# A nanobody against a VRR-NUC domain protein

The target is a VRR-NUC domain-containing protein from Tersicoccus sp. Bi-70, and the sequence used here may be just one domain of it.

Target sequence: MLAWPEAELQSNVVALVKALRGRYFHVYDSRRSVPGYPDLHVWFPNCRHPVGLFRELKTERGRLSDEQAVIIEQFRACGYDVGVWRPRDWVSGRIQNELREAAR

Starting nanobody: QVQLVESGGGLVQAGGSLRLSCAVSGRTSSLYAAGWFRQAPGKEREFVATINWLFGETLYADSVKGRFTISRDTAKNMVFLQMNSLKIEDTALYYCAVGYFIKLTGAGSESRYAYWGQGTQVTVSS

In silico complex, binder last:
Amino acid sequence: MLAWPEAELQSNVVALVKALRGRYFHVYDSRRSVPGYPDLHVWFPNCRHPVGLFRELKTERGRLSDEQAVIIEQFRACGYDVGVWRPRDWVSGRIQNELREAAR
Amino acid sequence: QVQLVESGGGLVQAGGSLRLSCAVSGRTSSLYAAGWFRQAPGKEREFVATINWLFGETLYADSVKGRFTISRDTAKNMVFLQMNSLKIEDTALYYCAVGYFIKLTGAGSESRYAYWGQGTQVTVSS
Repeated sequence: MLAWPEAELQSNVVALVKALRGRYFHVYDSRRSVPGYPDLHVWFPNCRHPVGLFRELKTERGRLSDEQAVIIEQFRACGYDVGVWRPRDWVSGRIQNELREAAR
Repeated sequence: QVQLVESGGGLVQAGGSLRLSCAVSGRTSSLYAAGWFRQAPGKEREFVATINWLFGETLYADSVKGRFTISRDTAKNMVFLQMNSLKIEDTALYYCAVGYFIKLTGAGSESRYAYWGQGTQVTVSS
């Protein structure tokens, strides 16, 4: 189990997004945004994955707030690719597979 | 499970060269960083060099900059350390290590690495 803080996970995810020639937006000051909005949006200019990915980054033990859970379900109901990534998803290769698939 | 096997150590005269190899096997798909550490008799294990293979970024300890070169063969899952202009102070047991991280910030810390080899001895004589 990786004891990565969210910032460490984010830094490594962003490095891979750049290697895949993707683009991203990350909310650096969530205190000034709508509560629960996903912190990371990744997209690829080839448009095979037209809207891209929305992801909440968490530590291994980090909990979704009620606001995060609500927005995630709303995004999913609207057909957006939304989810949660944790350090275990990096170790297993899940994050990398989702990014590579979106970049295809 | 990940296994690392170092080779290429030995006895060499000061000013000489050696090339260390590290074969990485097992579940390696999420391991993006590989590095070398060394431990001299009576001293703490210290960082030597690290490479990530996405960008080819490298980080070296000041004591080896300009003399050592780290490289990787991604197809063969091998990591190399070319050691030139060897000094008596380079005498140590050299360990290969791998980690899941891409960004090399803090890569000189042993705690960043998930798997370690058993080490290969390098002895530099006058």

Both chains are numbered sequentially, with no antibody numbering scheme. The site on the target joins two helical surfaces, one bearing E8, S11, N12, A15, L16 and A19, the other W90, V91, S92, Q96 and R100. Loop residues L2, W4 and G93 complete it. The nanobody approaches with S30 and Y32 in CDR1, F55 in CDR2, and Y100, I102, K103 and R112 in CDR3.

All structures and effects below come from computation, and none has been tested at the bench. Each mutant is built on the working design, the best so far, and compared with it.

## CDR3 and the centre of the site

With I102S and R112W, predicted binding is much weaker, and the mutant has no reliable docked position. In the starting nanobody, I102 lies against target A15, L16 and W90 while its backbone hydrogen-bonds to N12, and R112 forms a salt bridge with target E8. Serine offers little to a hydrophobic patch and tryptophan has no charge, so either mutation could be responsible.

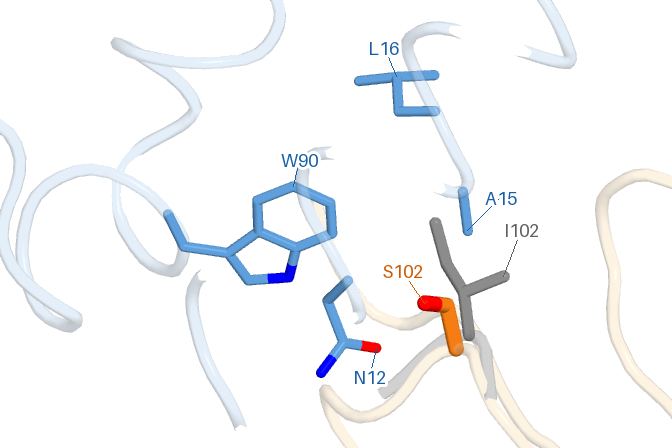
I102S is overlaid on the earlier pose near target N12, A15, L16 and W90, with the old side chain gray, the new one orange and target residues blue. These views use one predicted model apiece and draw its polar contacts as dashes; a bond that most other predictions lack is treated as absent in the text.

Y100F with R112K leaves predicted binding about the same. Like the tyrosine, the nanobody's F100 rests on target L2, W4 and V91 and makes a backbone hydrogen bond to W90, while K112 keeps the salt bridge to E8. The hydroxyl thus seems dispensable, and either basic side chain can serve. The starting nanobody remains the working design.

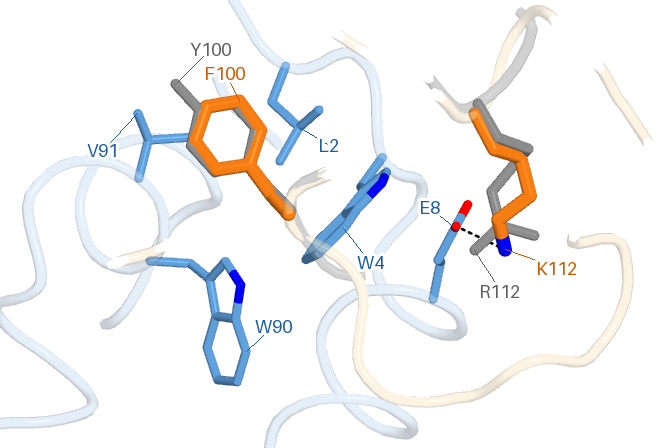
Y100F and R112K are shown with target L2, W4, E8, W90 and V91.

Y100K and F101L make predicted binding far weaker, with no trustworthy pose. The nanobody's F101 only grazes target W4, E8 and N12, whereas its Y100 covers L2, W4 and V91. Placing a charged lysine on that nonpolar surface is the likelier cause, although the two are not tested separately.

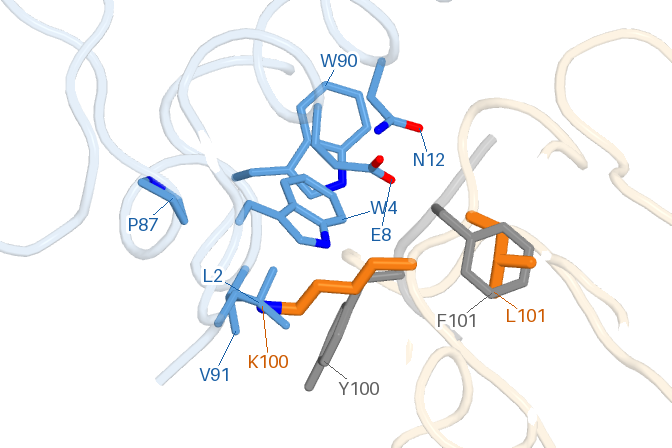
Y100K and F101L are superposed on the earlier pose beside target L2, W4, E8, N12, W90 and V91.

## CDR1 and the surface around target W90

Predicted binding is weaker for S30T with Y100V. The nanobody's S30 hydrogen-bonds to the backbone of target W90 and V91 and nestles against V91, but the branched threonine merely brushes this region. Valine at 100 keeps the backbone bond and contacts target W4 and W90, yet no longer reaches L2 or V91. Nanobody Y32 also loses its bond to target Q96, and a new one from nanobody R27 to the target's S92 backbone evidently does not compensate.

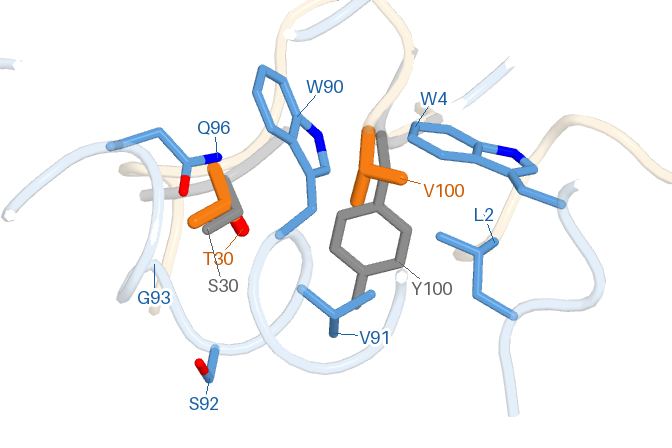
S30T and Y100V appear with target L2, W4, W90, V91, S92 and Q96.

S30N combined with I102V also weakens predicted binding. Asparagine retains only the hydrogen bond to the target's V91 backbone. Valine, one carbon shorter than isoleucine, holds on to target N12, A15 and W90 but misses L16, and the neighbouring K103 stops packing against target S11 and A15. Contact thins in both loops, so the cost may be shared.

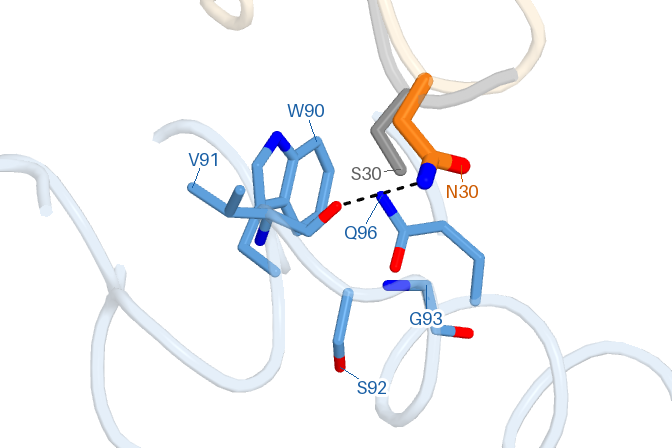
S30N is drawn beside target W90, V91, S92, G93 and Q96.

For Y32A with L54Y, predicted binding is weaker. The nanobody's Y32 lays its ring on target W90 and hydrogen-bonds to Q96, while alanine makes no lasting contact. In CDR2, L54 scarcely meets target L16 and A19, and the larger tyrosine settles on L16 and W90. Nanobody I102 loses those same two partners, which suggests that the new ring displaces it. Nanobody F55 also leaves target A19, though S30 gains contacts with target W90 and Q96.

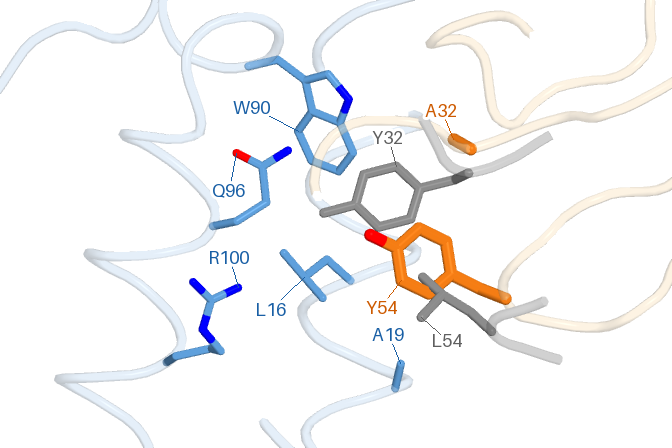
L54Y and Y32A are shown with target L16, A19, W90 and Q96.

S30H and Y100F together give much weaker predicted binding, and no dependable pose emerges. Phenylalanine preserved the tyrosine's contacts earlier, so suspicion falls on histidine. Its ring probably fits poorly where the small serine sits against the backbone of target W90 and V91.

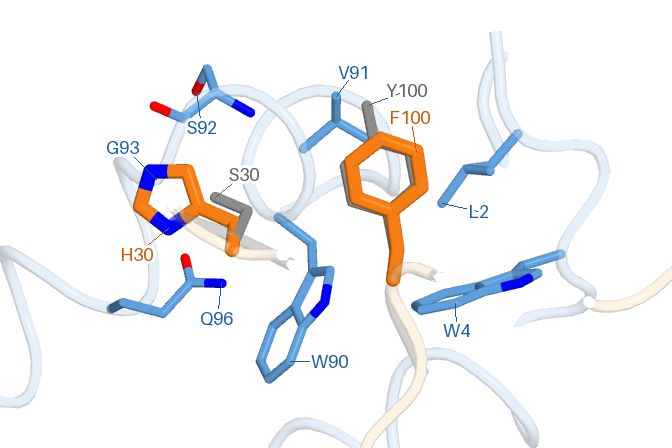
S30H and Y100F appear alongside target L2, W4, W90, V91 and S92.

## The target helix from E8 to A19

Predicted binding is far weaker with I102F and R112F, and the complex cannot be placed with confidence. Phenylalanine at 112 cannot pair with the charge of target E8. At 102 it is still hydrophobic, but a rigid ring may not suit the space among target A15, L16 and W90.

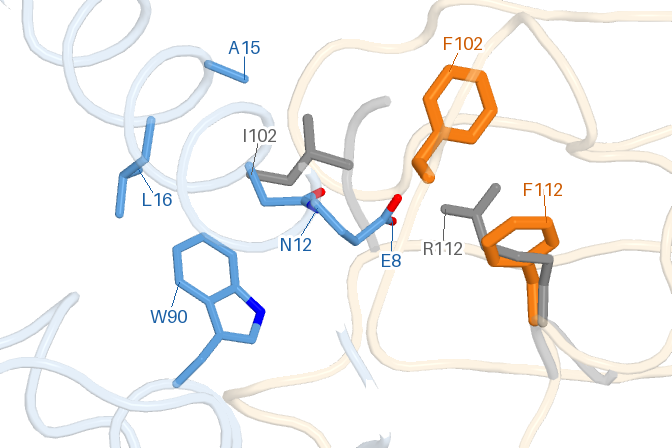
I102F and R112F are overlaid on the earlier pose with target E8, N12, A15, L16 and W90.

Y32H with I102V makes predicted binding weaker. Histidine reproduces the tyrosine's packing on target W90 and its bond to Q96. Valine again falls short of target L16, and nanobody K103 loses target A15. Elsewhere, nanobody L54 picks up target L16 and S30 bonds to the target's G93 backbone. The repeated pattern points toward the valine, without clearing the histidine.

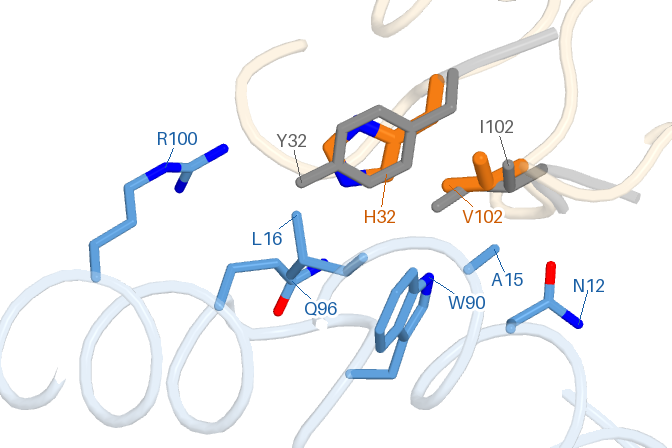
I102V and Y32H are shown near target N12, A15, L16, W90 and Q96.

I102L with K103H produces essentially no change in predicted binding. Leucine keeps all of isoleucine's contacts, including target L16, as might be expected of an aliphatic side chain of equal size. K103 lies along target S11 and A15 with a backbone bond to N12, whereas histidine lies on S11 and N12 and hydrogen-bonds to E8. The exchange appears even, and neither mutation is kept.

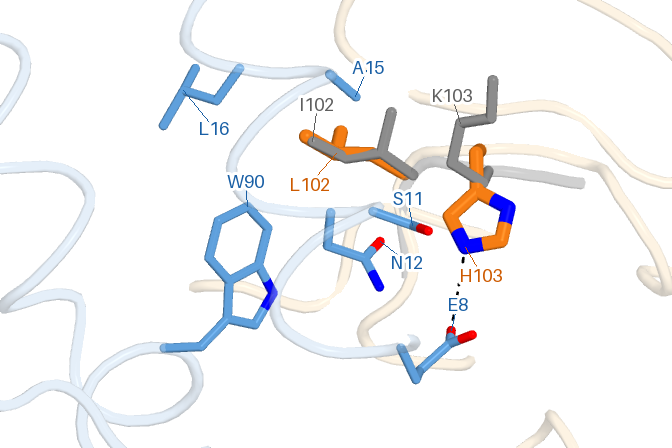
I102L and K103H are drawn with target E8, S11, N12, A15, L16 and W90.

With K103P and R112K, predicted binding is stronger. Proline packs against target N12 and A15, giving up the lysine's contact with S11 and its backbone bond to N12, while K112 preserves the salt bridge to E8. These contacts do not obviously explain the gain, though proline may stiffen the loop in a useful shape. R112K appeared earlier in a neutral pair, which hints that the proline matters more. Both mutations enter the working design, in which I102 no longer packs on target L16.

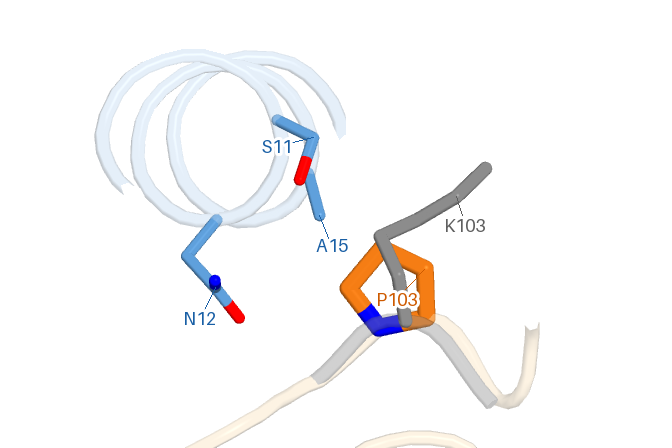
K103P is shown beside target S11, N12 and A15.

## The two sides of target W90

Y32K and I102V leave predicted binding much weaker than that of the new working design, with no credible pose. Both nanobody positions contact target W90. Earlier valine mutants still docked, so replacing the ring at 32 with a flexible, charged chain probably adds to the damage, perhaps worsened by the positive charge of nearby target R100.

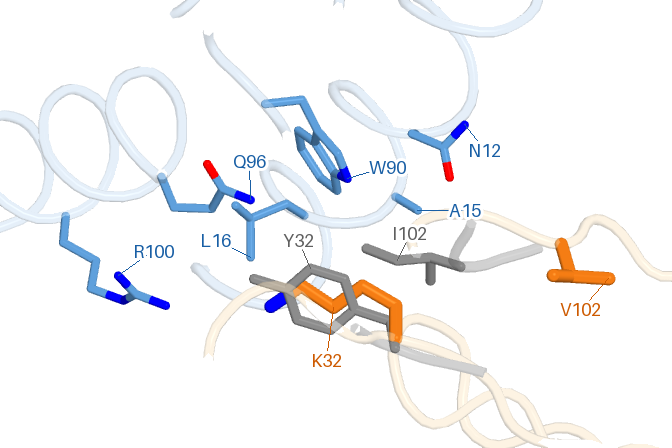
I102V and Y32K are superposed on the earlier pose near target N12, A15, W90, Q96 and R100.

For I102P with K112R, predicted binding is far weaker and the docking is uncertain. Arginine simply restores the original partner of target E8, making proline the likelier cause. It lacks a backbone NH, which could disrupt the bond to target N12, and two consecutive prolines may bend the loop away from A15 and W90.

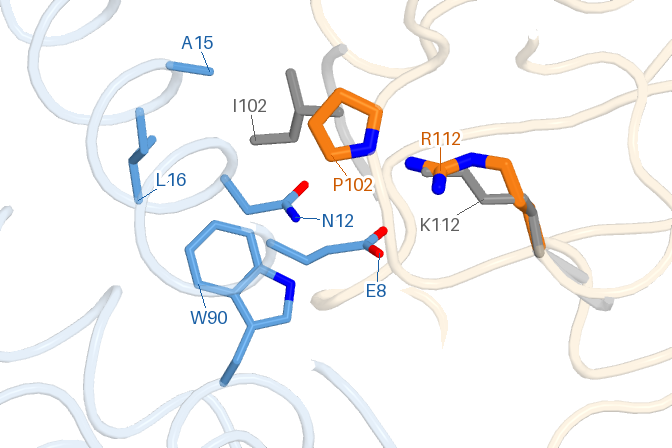
I102P and K112R are overlaid on the earlier pose with target E8, N12, A15 and W90.

Y32V with L54N makes predicted binding much weaker, again without a reliable pose. Valine has neither the ring that meets target W90 nor a polar group for Q96. L54 has little contact to lose, but asparagine brings an amide close to the nonpolar target L16 and A19, which may also be costly.

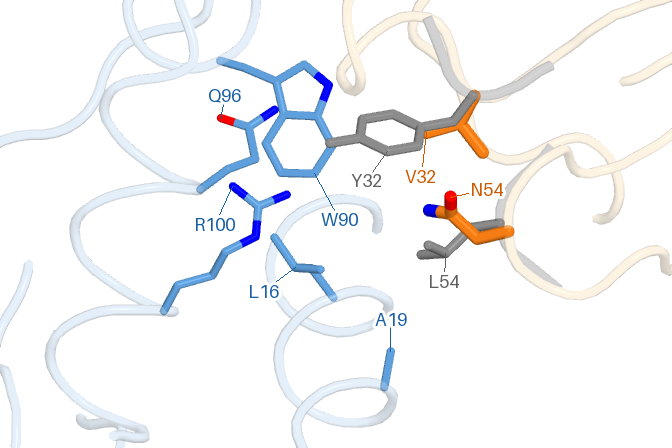
Y32V and L54N are placed on the earlier pose beside target L16, A19, W90 and Q96.

Predicted binding is far weaker for Y32M with Y100R, and no convincing complex forms in the model. Two of the nanobody's aromatic contacts go at once. Methionine is a poor substitute for the tyrosine's bond to target Q96, and arginine, like lysine before it, brings charge to target L2, W4 and V91.

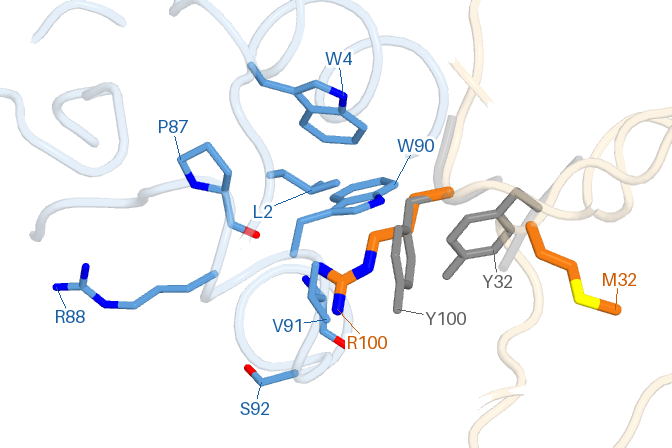
Y100R and Y32M are superposed on the earlier pose near target L2, W4, W90 and V91.

## CDR3 and CDR2 at the edges of the site

Y100L and P103Q give much weaker predicted binding. Leucine keeps the backbone bond to target W90 and packs on W90 and V91, but leaves L2 and W4 uncovered. Glutamine trades the proline's contacts for those of the original lysine, lying on target S11 and A15 with a backbone bond to N12. In CDR1, S30 loses its packing on target V91, and Y32 switches its hydrogen bond from target Q96 to target R100. Hydrophobicity alone seems insufficient at nanobody position 100, though removing the proline may contribute.

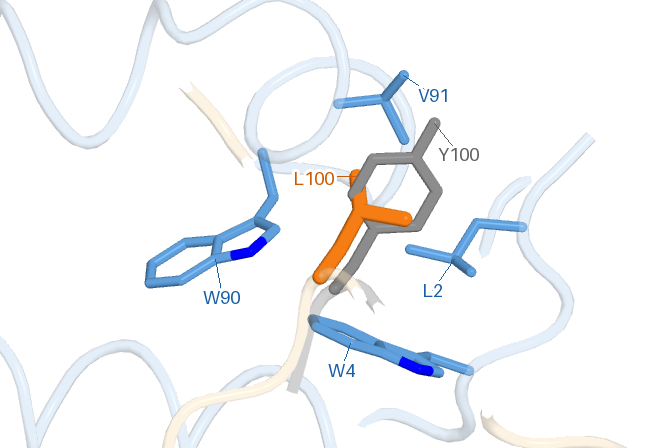
Y100L is drawn with target L2, W4, W90 and V91.

With I102N and P103Y, predicted binding is much weaker and the pose is unresolved. Asparagine, like serine earlier, puts a polar group against target A15 and W90. Tyrosine adds considerable bulk where proline meets target N12 and A15, and its share of the loss is unknown.

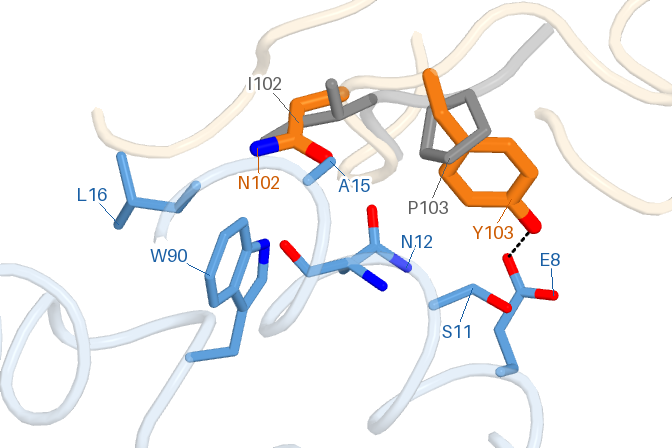
I102N and P103Y are overlaid on the earlier pose with target S11, N12, A15, L16 and W90.

F55M with P103V makes predicted binding stronger, and both mutations are carried forward. Methionine only skims target A19, where phenylalanine was packed, and nanobody L54 takes over that contact. Valine shifts from the proline's partners, target N12 and A15, to S11 and N12, and restores the backbone bond to N12. Nanobody I102 also reaches target L16 again. A compact side chain with an intact backbone NH plausibly suits position 103, but neither mutation can be credited alone.

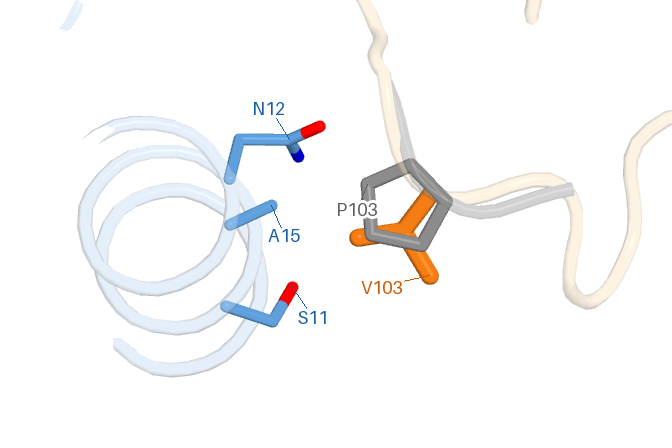
P103V is shown beside target S11, N12 and A15.

## What this target wants

The best design overall carries F55M, K103V and R112K. Its predicted binding is much stronger than that of the starting nanobody, and its modelled interface is of moderate confidence.

Final nanobody: QVQLVESGGGLVQAGGSLRLSCAVSGRTSSLYAAGWFRQAPGKEREFVATINWLMGETLYADSVKGRFTISRDTAKNMVFLQMNSLKIEDTALYYCAVGYFIVLTGAGSESKYAYWGQGTQVTVSS

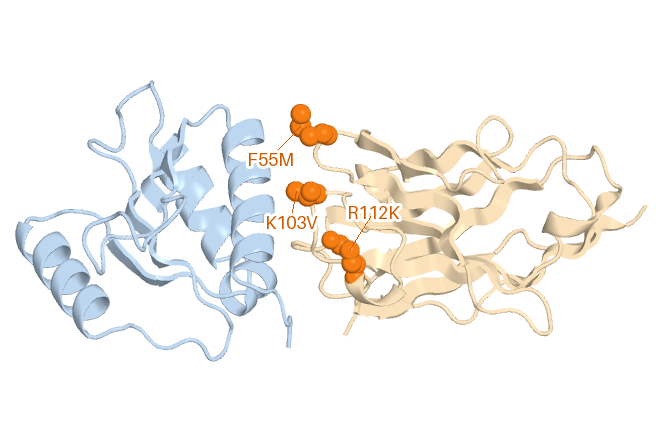
The whole final complex has the target in pale blue, the nanobody in pale orange and the side chains that differ from the start as orange spheres.

The predictions favor a nanobody that surrounds target W90. They point to a small serine at 30 for the backbone of target W90 and V91, and a tyrosine at 32 for W90 and Q96. Nanobody position 100 does best with tyrosine or phenylalanine spanning target L2, W4 and V91, and position 102 with isoleucine or leucine on target A15, L16 and W90.

Toward the edge, the predictions favor lysine or arginine at 112 opposite target E8. Position 103 is more permissive, with compact valine or proline in the designs that rank highest, and leucine at 54 can cover target A19.

Since mutations come in pairs, the warnings are inferences. The predictions argue against enlarging position 30, losing the ring at 32 or 100, placing a shorter, polar, aromatic or proline residue at 102, and removing the positive charge at 112.